A tryptophan on a helix is the landmark of this site on inosine-5'-monophosphate dehydrogenase. Acidic side chains share its helix, and a loop of small, mostly nonpolar residues runs alongside. The binder is a nanobody, numbered sequentially along its chain. All structures and outcomes here are computed, not measured, so real binding may differ.

Target sequence: MYGTPHTVSDVMTTTVAAVGRRAPFKELVEMMQDWQVSAVPVIEGEGRVVGVVSEADLLPKEELRDDPSDDYRRLRPPSDLAKGEAITAGDLMSSPAVTVRADATLAEAARTMARARVKRLPVVDETGMLEGVVSRADLLKVFLRGDREIQEEVRREIVTPLFPPPDSAVELRVEDGVVTVLGRVRDTSLVPVAARLVRAVEGVVDVRFDLAAGQRAAHV

Starting nanobody: EVQVVESGGGLVQPGGSLRLSCAASGFTSSAIILVVAWYRQAPGNQHERVAIIQPNSVTDYPDSVKGRFTISRDNAKNTGYLQMNSLKSEDTAVYYCARPRPGHPFDEDNDVWGQGTQVTVSS

Predicted starting complex, target first:
């Protein structure tokens, strides 16, 4: 992997909204819909995280409200039934909150999400104060670098140094992380080195070379 | 619809103090938005950010106001504040509060801005 390891701070969302313990169920649903988020941190005081309300915490309650029979209640585990009767964020939230630090590695955050079976974590400081939120999708941003970002890095760090103009005329294409290097180079012996370097760039899936040695060089 | 309302502006003598408030409304009443920023604009000038407070309570100020202005917030009231001390004539401007839209980048294009409150520093 090229460069230093990414941390949660590199991918987290700092434009986070939270709720207090008294937030009503209906307002939580509205916030999740309006902001398109699957979980909302519950905070108190100056931002200390005390819990998280997720879509999963909301779903059992909606199912229970539409059920005309008590048979469903008899078949549900006690924890699900207790959440189905909750009316505020404090009643609904998962507590204590499972959180992560901003300086944690992406691997550490992924492991925490897997262990706790959550898709989103509050990011907190050393005293438990909310700094942001990170999702499973955020962790994948490292591998979803835009093709333009990859192209710019490959050109700057690899192609221009190894195949500089005017001795070489090289075009780059990047599609879905597949790098294609086209054109003409002075010295094809550098192609294996270039290929290894390109494959080490973050987000690159594969590299292909379609190069010719300088056939247009001399015709005198 | 999300709205931000500034208040607390007015006329003050040089060396005086004012405290501006920034209330957010139109979110659900339960929503707490942790980021607050204050900007100002004097006639003929561009907006200048004069304070920001981050979710972790880290603050930042430009040199022109550092040591004189203090940003704070009250999460229970979903309200931000700007305490302005040792006011100078150069501080005369319309002051605006900006709050992020959740899940969007915090920048001038995506933020929710208030209508502004006038601060006038003169003898």
């Amino acid at each position: 992997m090229y460069g230093t390891p990414h941390t949660v701070s590199d991918v987290m969302t700092t434009t986070v909204a939270a709720v207090g313990r008294r937030a009503p169920f209906k307002e939580l649903v509205e916030m999740m819909q309006d902001w398109q988020v699957s979980a909302v941190p519950v905070i108190e005081g100056e931002g200390r995280v005390v819990g998280v309300v997720s879509e999963a915490d909301l779903l059992p309650k909606e199912e229970l409200r539409d059920d005309p029979s008590d048979d469903y209640r008899r078949l549900r585990p006690p924890s699900d039934l207790a959440k189905g009767e909750a009316i505020t964020a404090g009643d609904l939230m998962s507590s204590p909150a499972v959180t992560v630090r901003a300086d944690a590695t992406l691997a550490e955050a992924a492991r925490t999400m897997a262990r706790a079976r959550v898709k989103r974590l509050p990011v907190v400081d050393e005293t438990g104060m909310l700094e942001g939120v990170v999702s499973r999708a955020d962790l994948l941003k490292v591998f979803l670098r835009g093709d333009r970002e990859i192209q710019e890095e490959v050109r700057r760090e690899i192609v221009t140094p190894l195949f500089p103009p005017p001795d070489s005329a090289v075009e780059l294409r990047v599609e879905d992380g597949v790098v294609t290097v086209l054109g003409r180079v002075r010295d094809t012996s550098l192609v294996p080195v270039a290929a290894r370097l390109v494959r080490a760039v973050e987000g690159v899936v594969d590299v292909r070379f379609d190069l010719a040695a300088g056939q247009r060089a001399a015709h005198v | 619809e999300v709205q931000v309302v500034e208040s607390g502006g007015g006329l003050v003598q040089p060396g005086g103090s004012l405290r501006l408030s920034c209330a957010a409304s139109g979110f659900t009443s339960s929503a707490i938005i942790l980021v607050v920023a204050w900007y100002r604009q004097a006639p003929g000038n561009q907006h200048e950010r004069v304070a920001i407070i981050q979710p972790n309570s880290v603050t930042d100020y430009p040199d022109s106001v550092k040591g004189r202005f203090t940003i704070s917030r009250d999460n229970a009231k979903n309200t931000g504040y700007l305490q302005m001390n040792s006011l100078k004539s150069e501080d005369t401007a319309v002051y605006y509060c900006a709050r992020p839209r959740p899940g969007h980048p915090f920048d001038e294009d995506n933020d929710v801005w208030g209508q502004g409150t006038q601060v006038t520093v003169s003898s």

The first trial makes the substitution Thr28→Ala in the binder's CDR1, where threonine rests against target Glu27. With the starting design as the baseline, predicted affinity stays about level. Alanine touches target Met31 instead, suggesting that threonine contributes nothing hard to replace. The starting design stands.

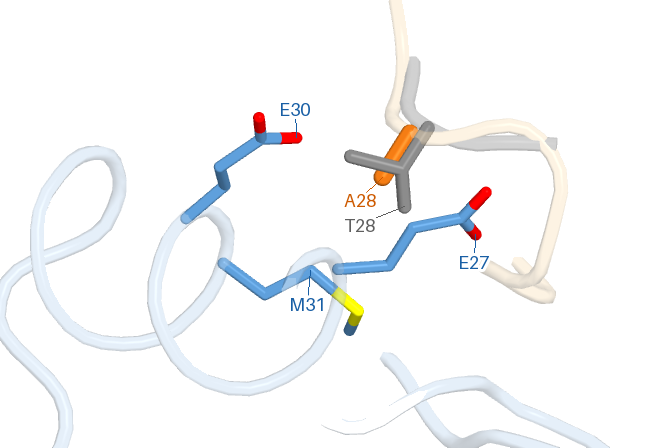
Thr28→Ala, with the old side chain in gray, the new one in orange, and target Glu27, Glu30 and Met31 in blue. Throughout, dashed lines are the polar contacts of just the one model drawn; the text follows the consensus of the predictions, so the two can differ.

Thr28→Tyr replaces the same threonine beside target Glu27. According to the structural model, binding increases, and this becomes the best design so far. Tyrosine lies along target Glu27, Glu30, Met31 and Asp34, hydrogen bonding to the Glu30 backbone and to Asp34. Its reach along the helix probably outweighs the contacts lost between binder Phe27 and target Trp35, and between binder Ala31 and target Met31.

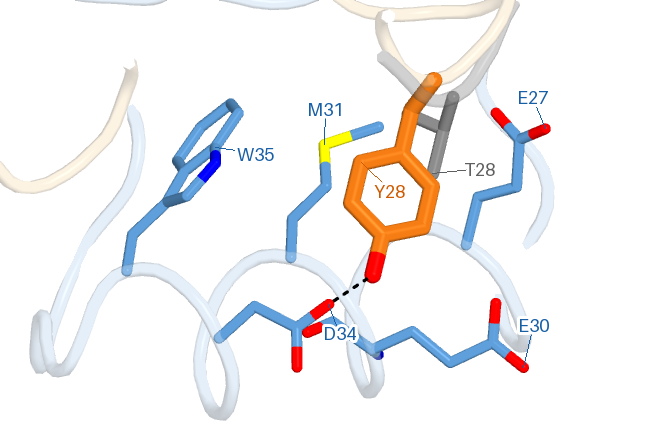
Thr28→Tyr beside target Glu27, Glu30, Met31, Asp34 and Trp35.

Pro55→Arg/Pro102→Tyr changes a CDR2 proline touching target Thr14 and Glu131 and a CDR3 proline touching target Trp35. The prediction is a steep decline from the best design so far, and both prolines stay. Arginine keeps the same partners and tyrosine spreads over target Thr15, Val16, Ala17, Trp35 and Val37, while binder Pro100 loses target Thr15. Giving up proline's rigidity may be costly, but neither substitution can be blamed individually.

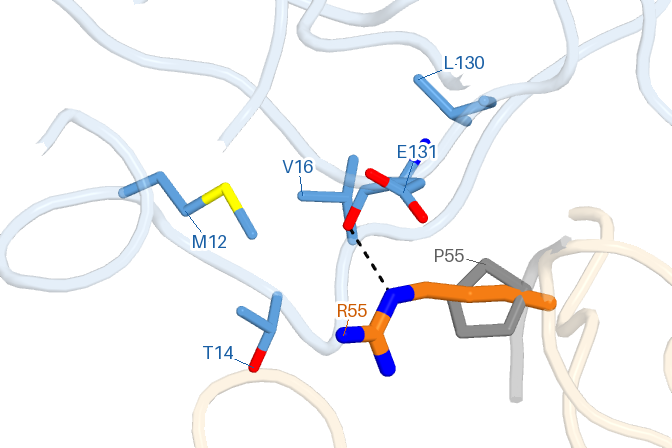
Pro55→Arg beside target Thr14, Leu130 and Glu131.

Ile33→Met alters a CDR1 residue that only grazes target Val16 and Ala17. Against the best design so far, expected affinity remains near baseline. Methionine just brushes Ala17, so one light nonpolar contact apparently stands in for another. Isoleucine is retained.

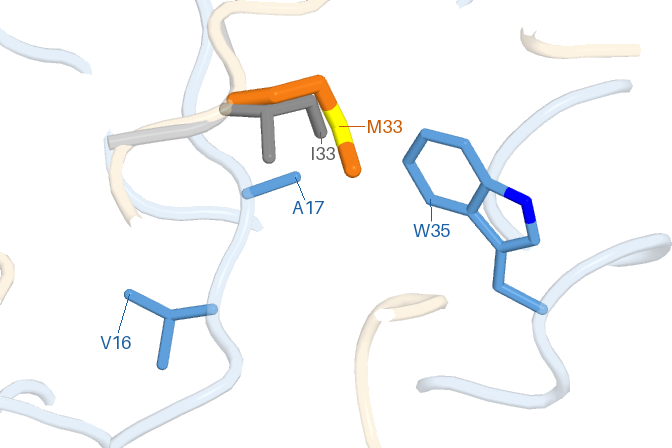
Ile33→Met beside target Val16, Ala17 and Trp35.

Phe27→Tyr/Asn56→Gly pairs changes in CDR1 and CDR2. The phenylalanine has no stable partner, while the asparagine touches and hydrogen bonds to target Glu131 and shares a backbone hydrogen bond with target Leu130. The model predicts increased binding, and both substitutions are carried forward. Tyr27 meets target Trp35, Gly56 keeps only the backbone bond, and binder Tyr28 loses its bond to the target Glu30 backbone. Aromatic packing or glycine's backbone freedom could account for the gain, but the trial cannot separate them.

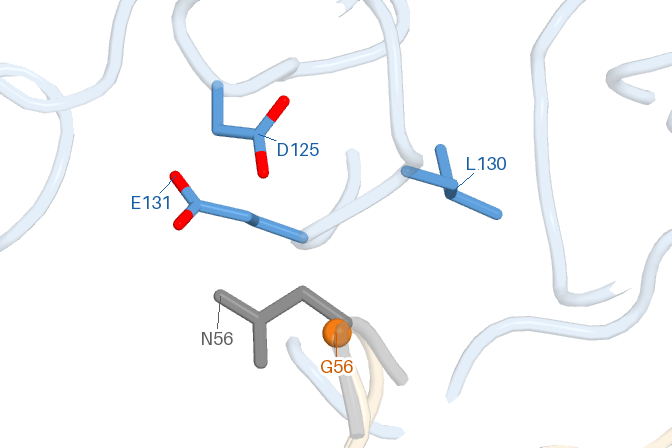
Asn56→Gly beside target Asp125, Leu130 and Glu131.

Ser30→Ala/Ile32→Thr changes two CDR1 residues. The serine touches target Ala23 and hydrogen bonds to Glu27 through both side chain and backbone, while the isoleucine nestles against target Ala18, Val19 and Ile43. Computed affinity falls far below the best design so far, and the pair is dropped. Both backbone bonds, to target Glu27 and Ala18, survive, and binder Leu34 gains one with target Val16. However, the serine's hydroxyl bond disappears, Thr32 packs only against Ile43, and binder Ile33 leaves target Ala17. The polar loss, the nonpolar loss or both may be responsible.

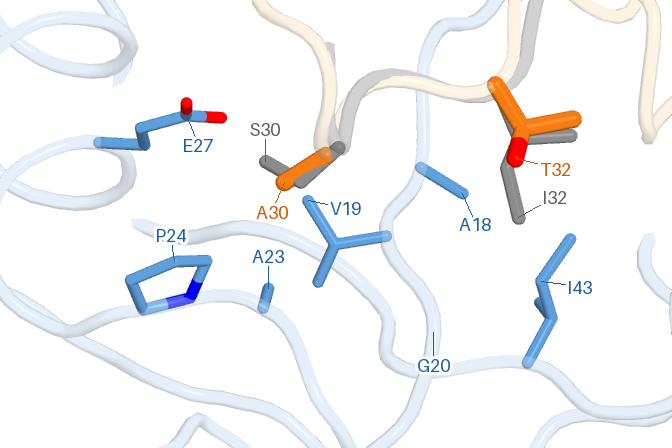
Ser30→Ala/Ile32→Thr beside target Ala18, Val19, Ala23, Glu27 and Ile43.

Ser29→Thr adds a methyl group to a CDR1 side chain that hydrogen bonds to target Glu27. Relative to the best design so far, it lowers predicted affinity. Threonine bonds to Glu27 through its backbone instead, and binder Leu34 loses target Ile43, although Tyr28 regains its bond to target Glu30. The branch may turn the hydroxyl away from the carboxylate. Serine stays.

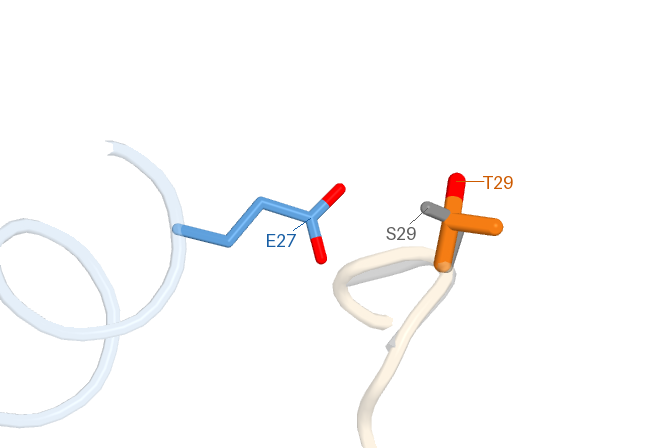
Ser29→Thr beside target Glu27.

Leu34→Trp enlarges a CDR1 residue that leans on target Ile43. According to the model, binding is essentially unaffected. Tryptophan covers target Val16, Ala18, Ile43 and Leu130, but binder Ile32 stops packing against Ala18, so gain and loss may cancel. Leucine is kept.

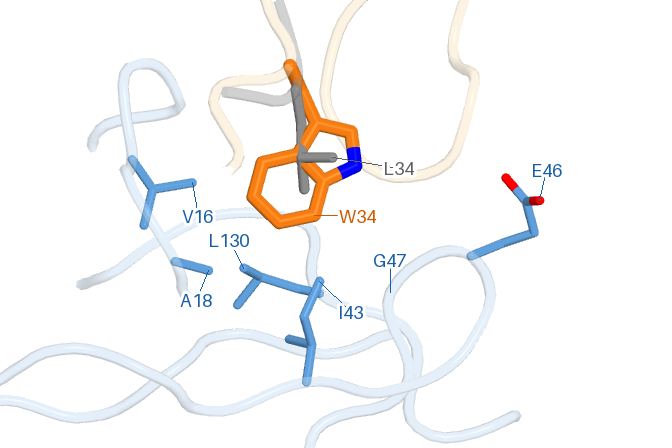
Leu34→Trp beside target Val16, Ala18, Ile43 and Leu130.

Gly103→Leu gives a side chain to a CDR3 position that hardly reaches target Trp35. The predicted result is a decline in affinity, so glycine remains. Leucine does settle against Trp35, a contact that does not explain the loss. Perhaps the loop needs a backbone shape that glycine adopts more easily.

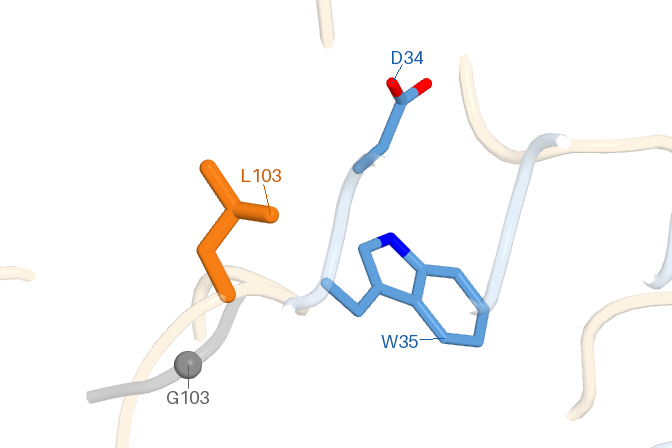
Gly103→Leu beside target Asp34 and Trp35.

Leu34→Ile exchanges the leucine on target Ile43 for its isomer. With the best design so far as the baseline, predicted affinity drops sharply, and leucine stays. Isoleucine loses Ile43 and only skims target Val16 and Leu130. Leucine and tryptophan both reach Ile43, so branching next to the backbone probably leaves this side chain poorly placed.

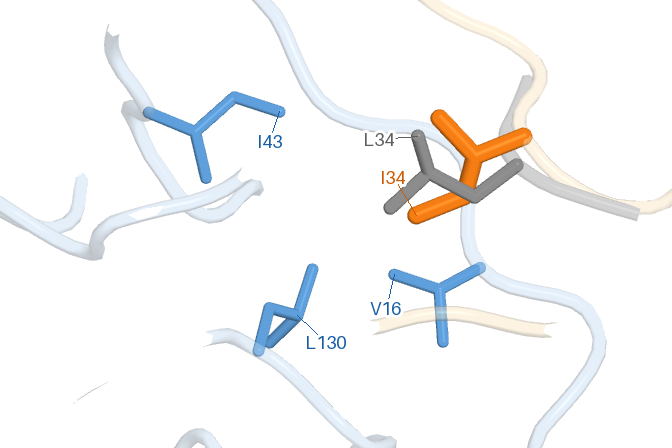
Leu34→Ile beside target Val16, Ile43 and Leu130.

Pro102→Ile replaces the CDR3 proline resting on target Trp35. Modelled binding is about the same, and proline is retained. Isoleucine makes the same contact, suggesting that a modest nonpolar side chain suffices and the proline ring is not essential here.

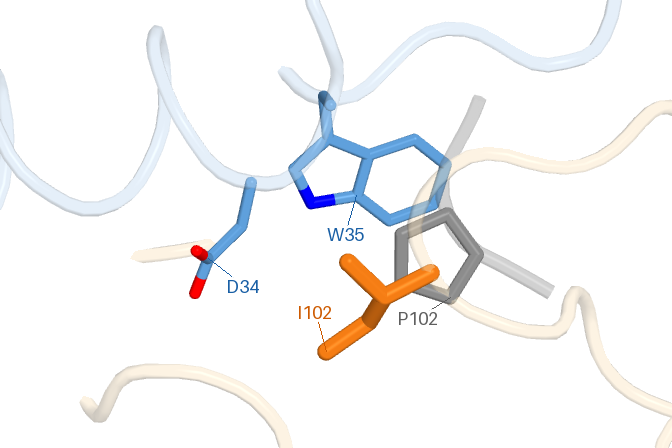
Pro102→Ile beside target Asp34 and Trp35.

Tyr28→Arg puts a positive charge where tyrosine lies along target Glu27, Glu30, Met31 and Asp34. Predicted affinity improves on the best design so far, and arginine is carried forward. It packs against Glu30 and Met31 and forms salt bridges with Glu30 and Asp34, while binder Ser30 gains packing against target Glu27. Arginine likely preserves tyrosine's reach while adding a charge that complements the acidic helix.

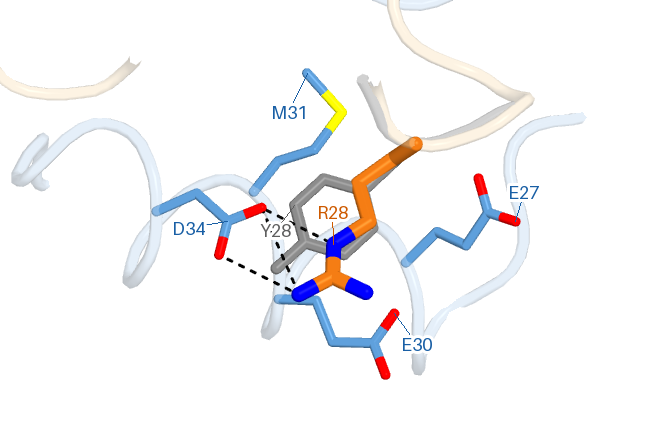
Tyr28→Arg beside target Glu27, Glu30, Met31 and Asp34.

Ile33→Tyr changes an isoleucine that now sits against target Ala17 and Trp35. Compared with the best design so far, expected affinity is much lower, so isoleucine stays. Tyrosine keeps both partners and hydrogen bonds to Trp35, and the backbone of binder Phe106 bonds to target Thr15, but binder Tyr27 loses Trp35. Since flexible methionine is tolerated in an earlier trial, the bulky ring may be crowding the tryptophan's surroundings.

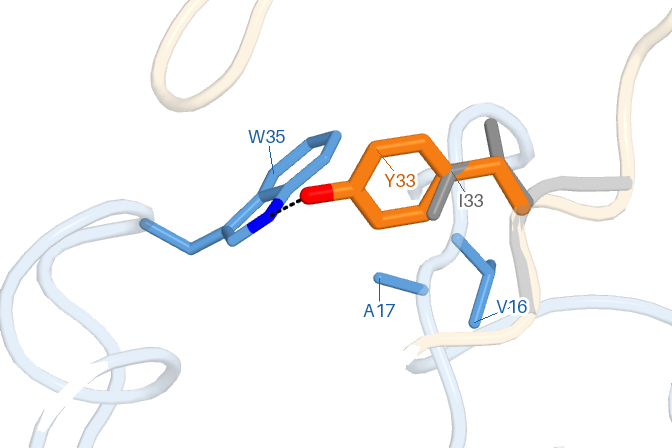
Ile33→Tyr beside target Val16, Ala17 and Trp35.

Ile32→Trp enlarges the side chain lying against target Ala18, Val19 and Ile43. According to the structural model, binding decreases, and isoleucine is kept. Tryptophan preserves the backbone bond with Ala18 and touches Val19 and Ile43, but no longer packs against Ala18. A broad, flat ring probably fits this spot less snugly.

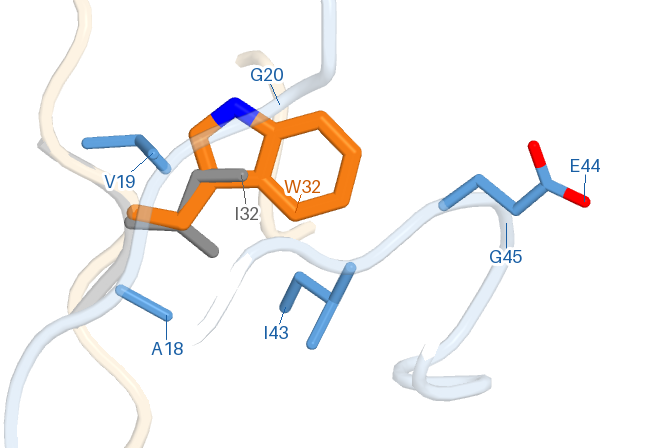
Ile32→Trp beside target Ala18, Val19, Gly20 and Ile43.

Val35→Ala trims a CDR1 residue in contact with target Thr15. Computed affinity declines from the best design so far, so valine remains. Alanine still touches Thr15, leaving no obvious explanation in the contacts. Valine may bury more surface or better support the loop.

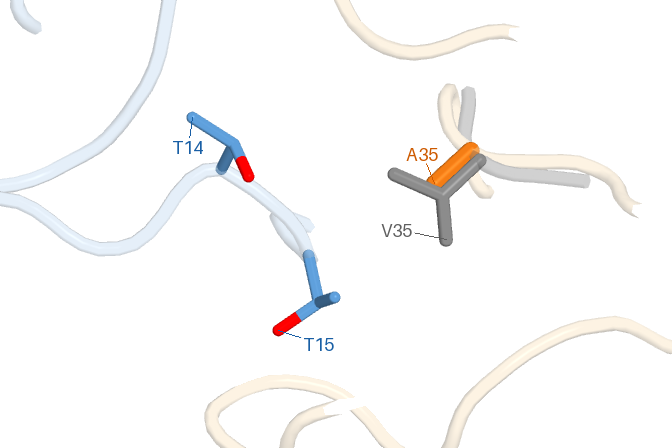
Val35→Ala beside target Thr14 and Thr15.

The best design overall carries Phe27→Tyr/Thr28→Arg/Asn56→Gly and is predicted to bind far better than the start, with a confidently modelled interface.

Final nanobody: EVQVVESGGGLVQPGGSLRLSCAASGYRSSAIILVVAWYRQAPGNQHERVAIIQPGSVTDYPDSVKGRFTISRDNAKNTGYLQMNSLKSEDTAVYYCARPRPGHPFDEDNDVWGQGTQVTVSS

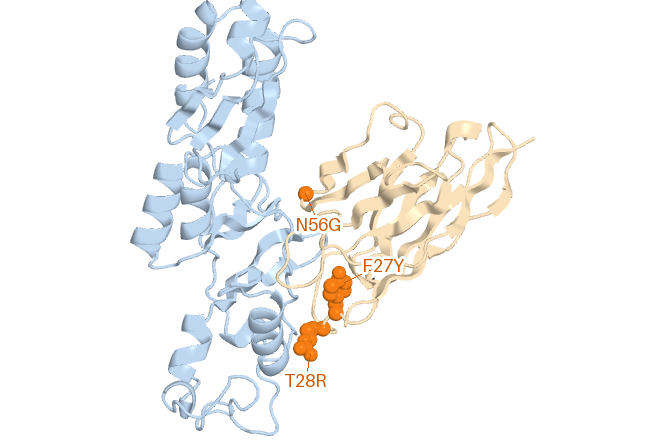
The final complex, with the target in pale blue, the binder in pale orange and the side chains that differ from the start as orange spheres.

Against this target, the predictions favor an interface carried mainly by CDR1. Facing the acidic helix, they prefer a long, positive side chain at binder position 28 for target Glu30 and Asp34, with serines at 29 and 30 bonding to target Glu27. Facing the nonpolar patch, they favor aliphatic binder residues: Ile32, whose backbone pairs with target Ala18, followed by Ile33, Leu34 and Val35. Binder Tyr27 and Gly56 are favored as a pair, and target Trp35 is well served by a modest nonpolar residue at binder position 102 with glycine at 103.

The predictions argue against large aromatics at binder positions 32 and 33, branching next to the backbone at 29 and 34, trimming 35 and filling out 103, as well as the pairs Ser30→Ala/Ile32→Thr and Pro55→Arg/Pro102→Tyr. They appear to reward matching charge and shape more than simply adding contacts.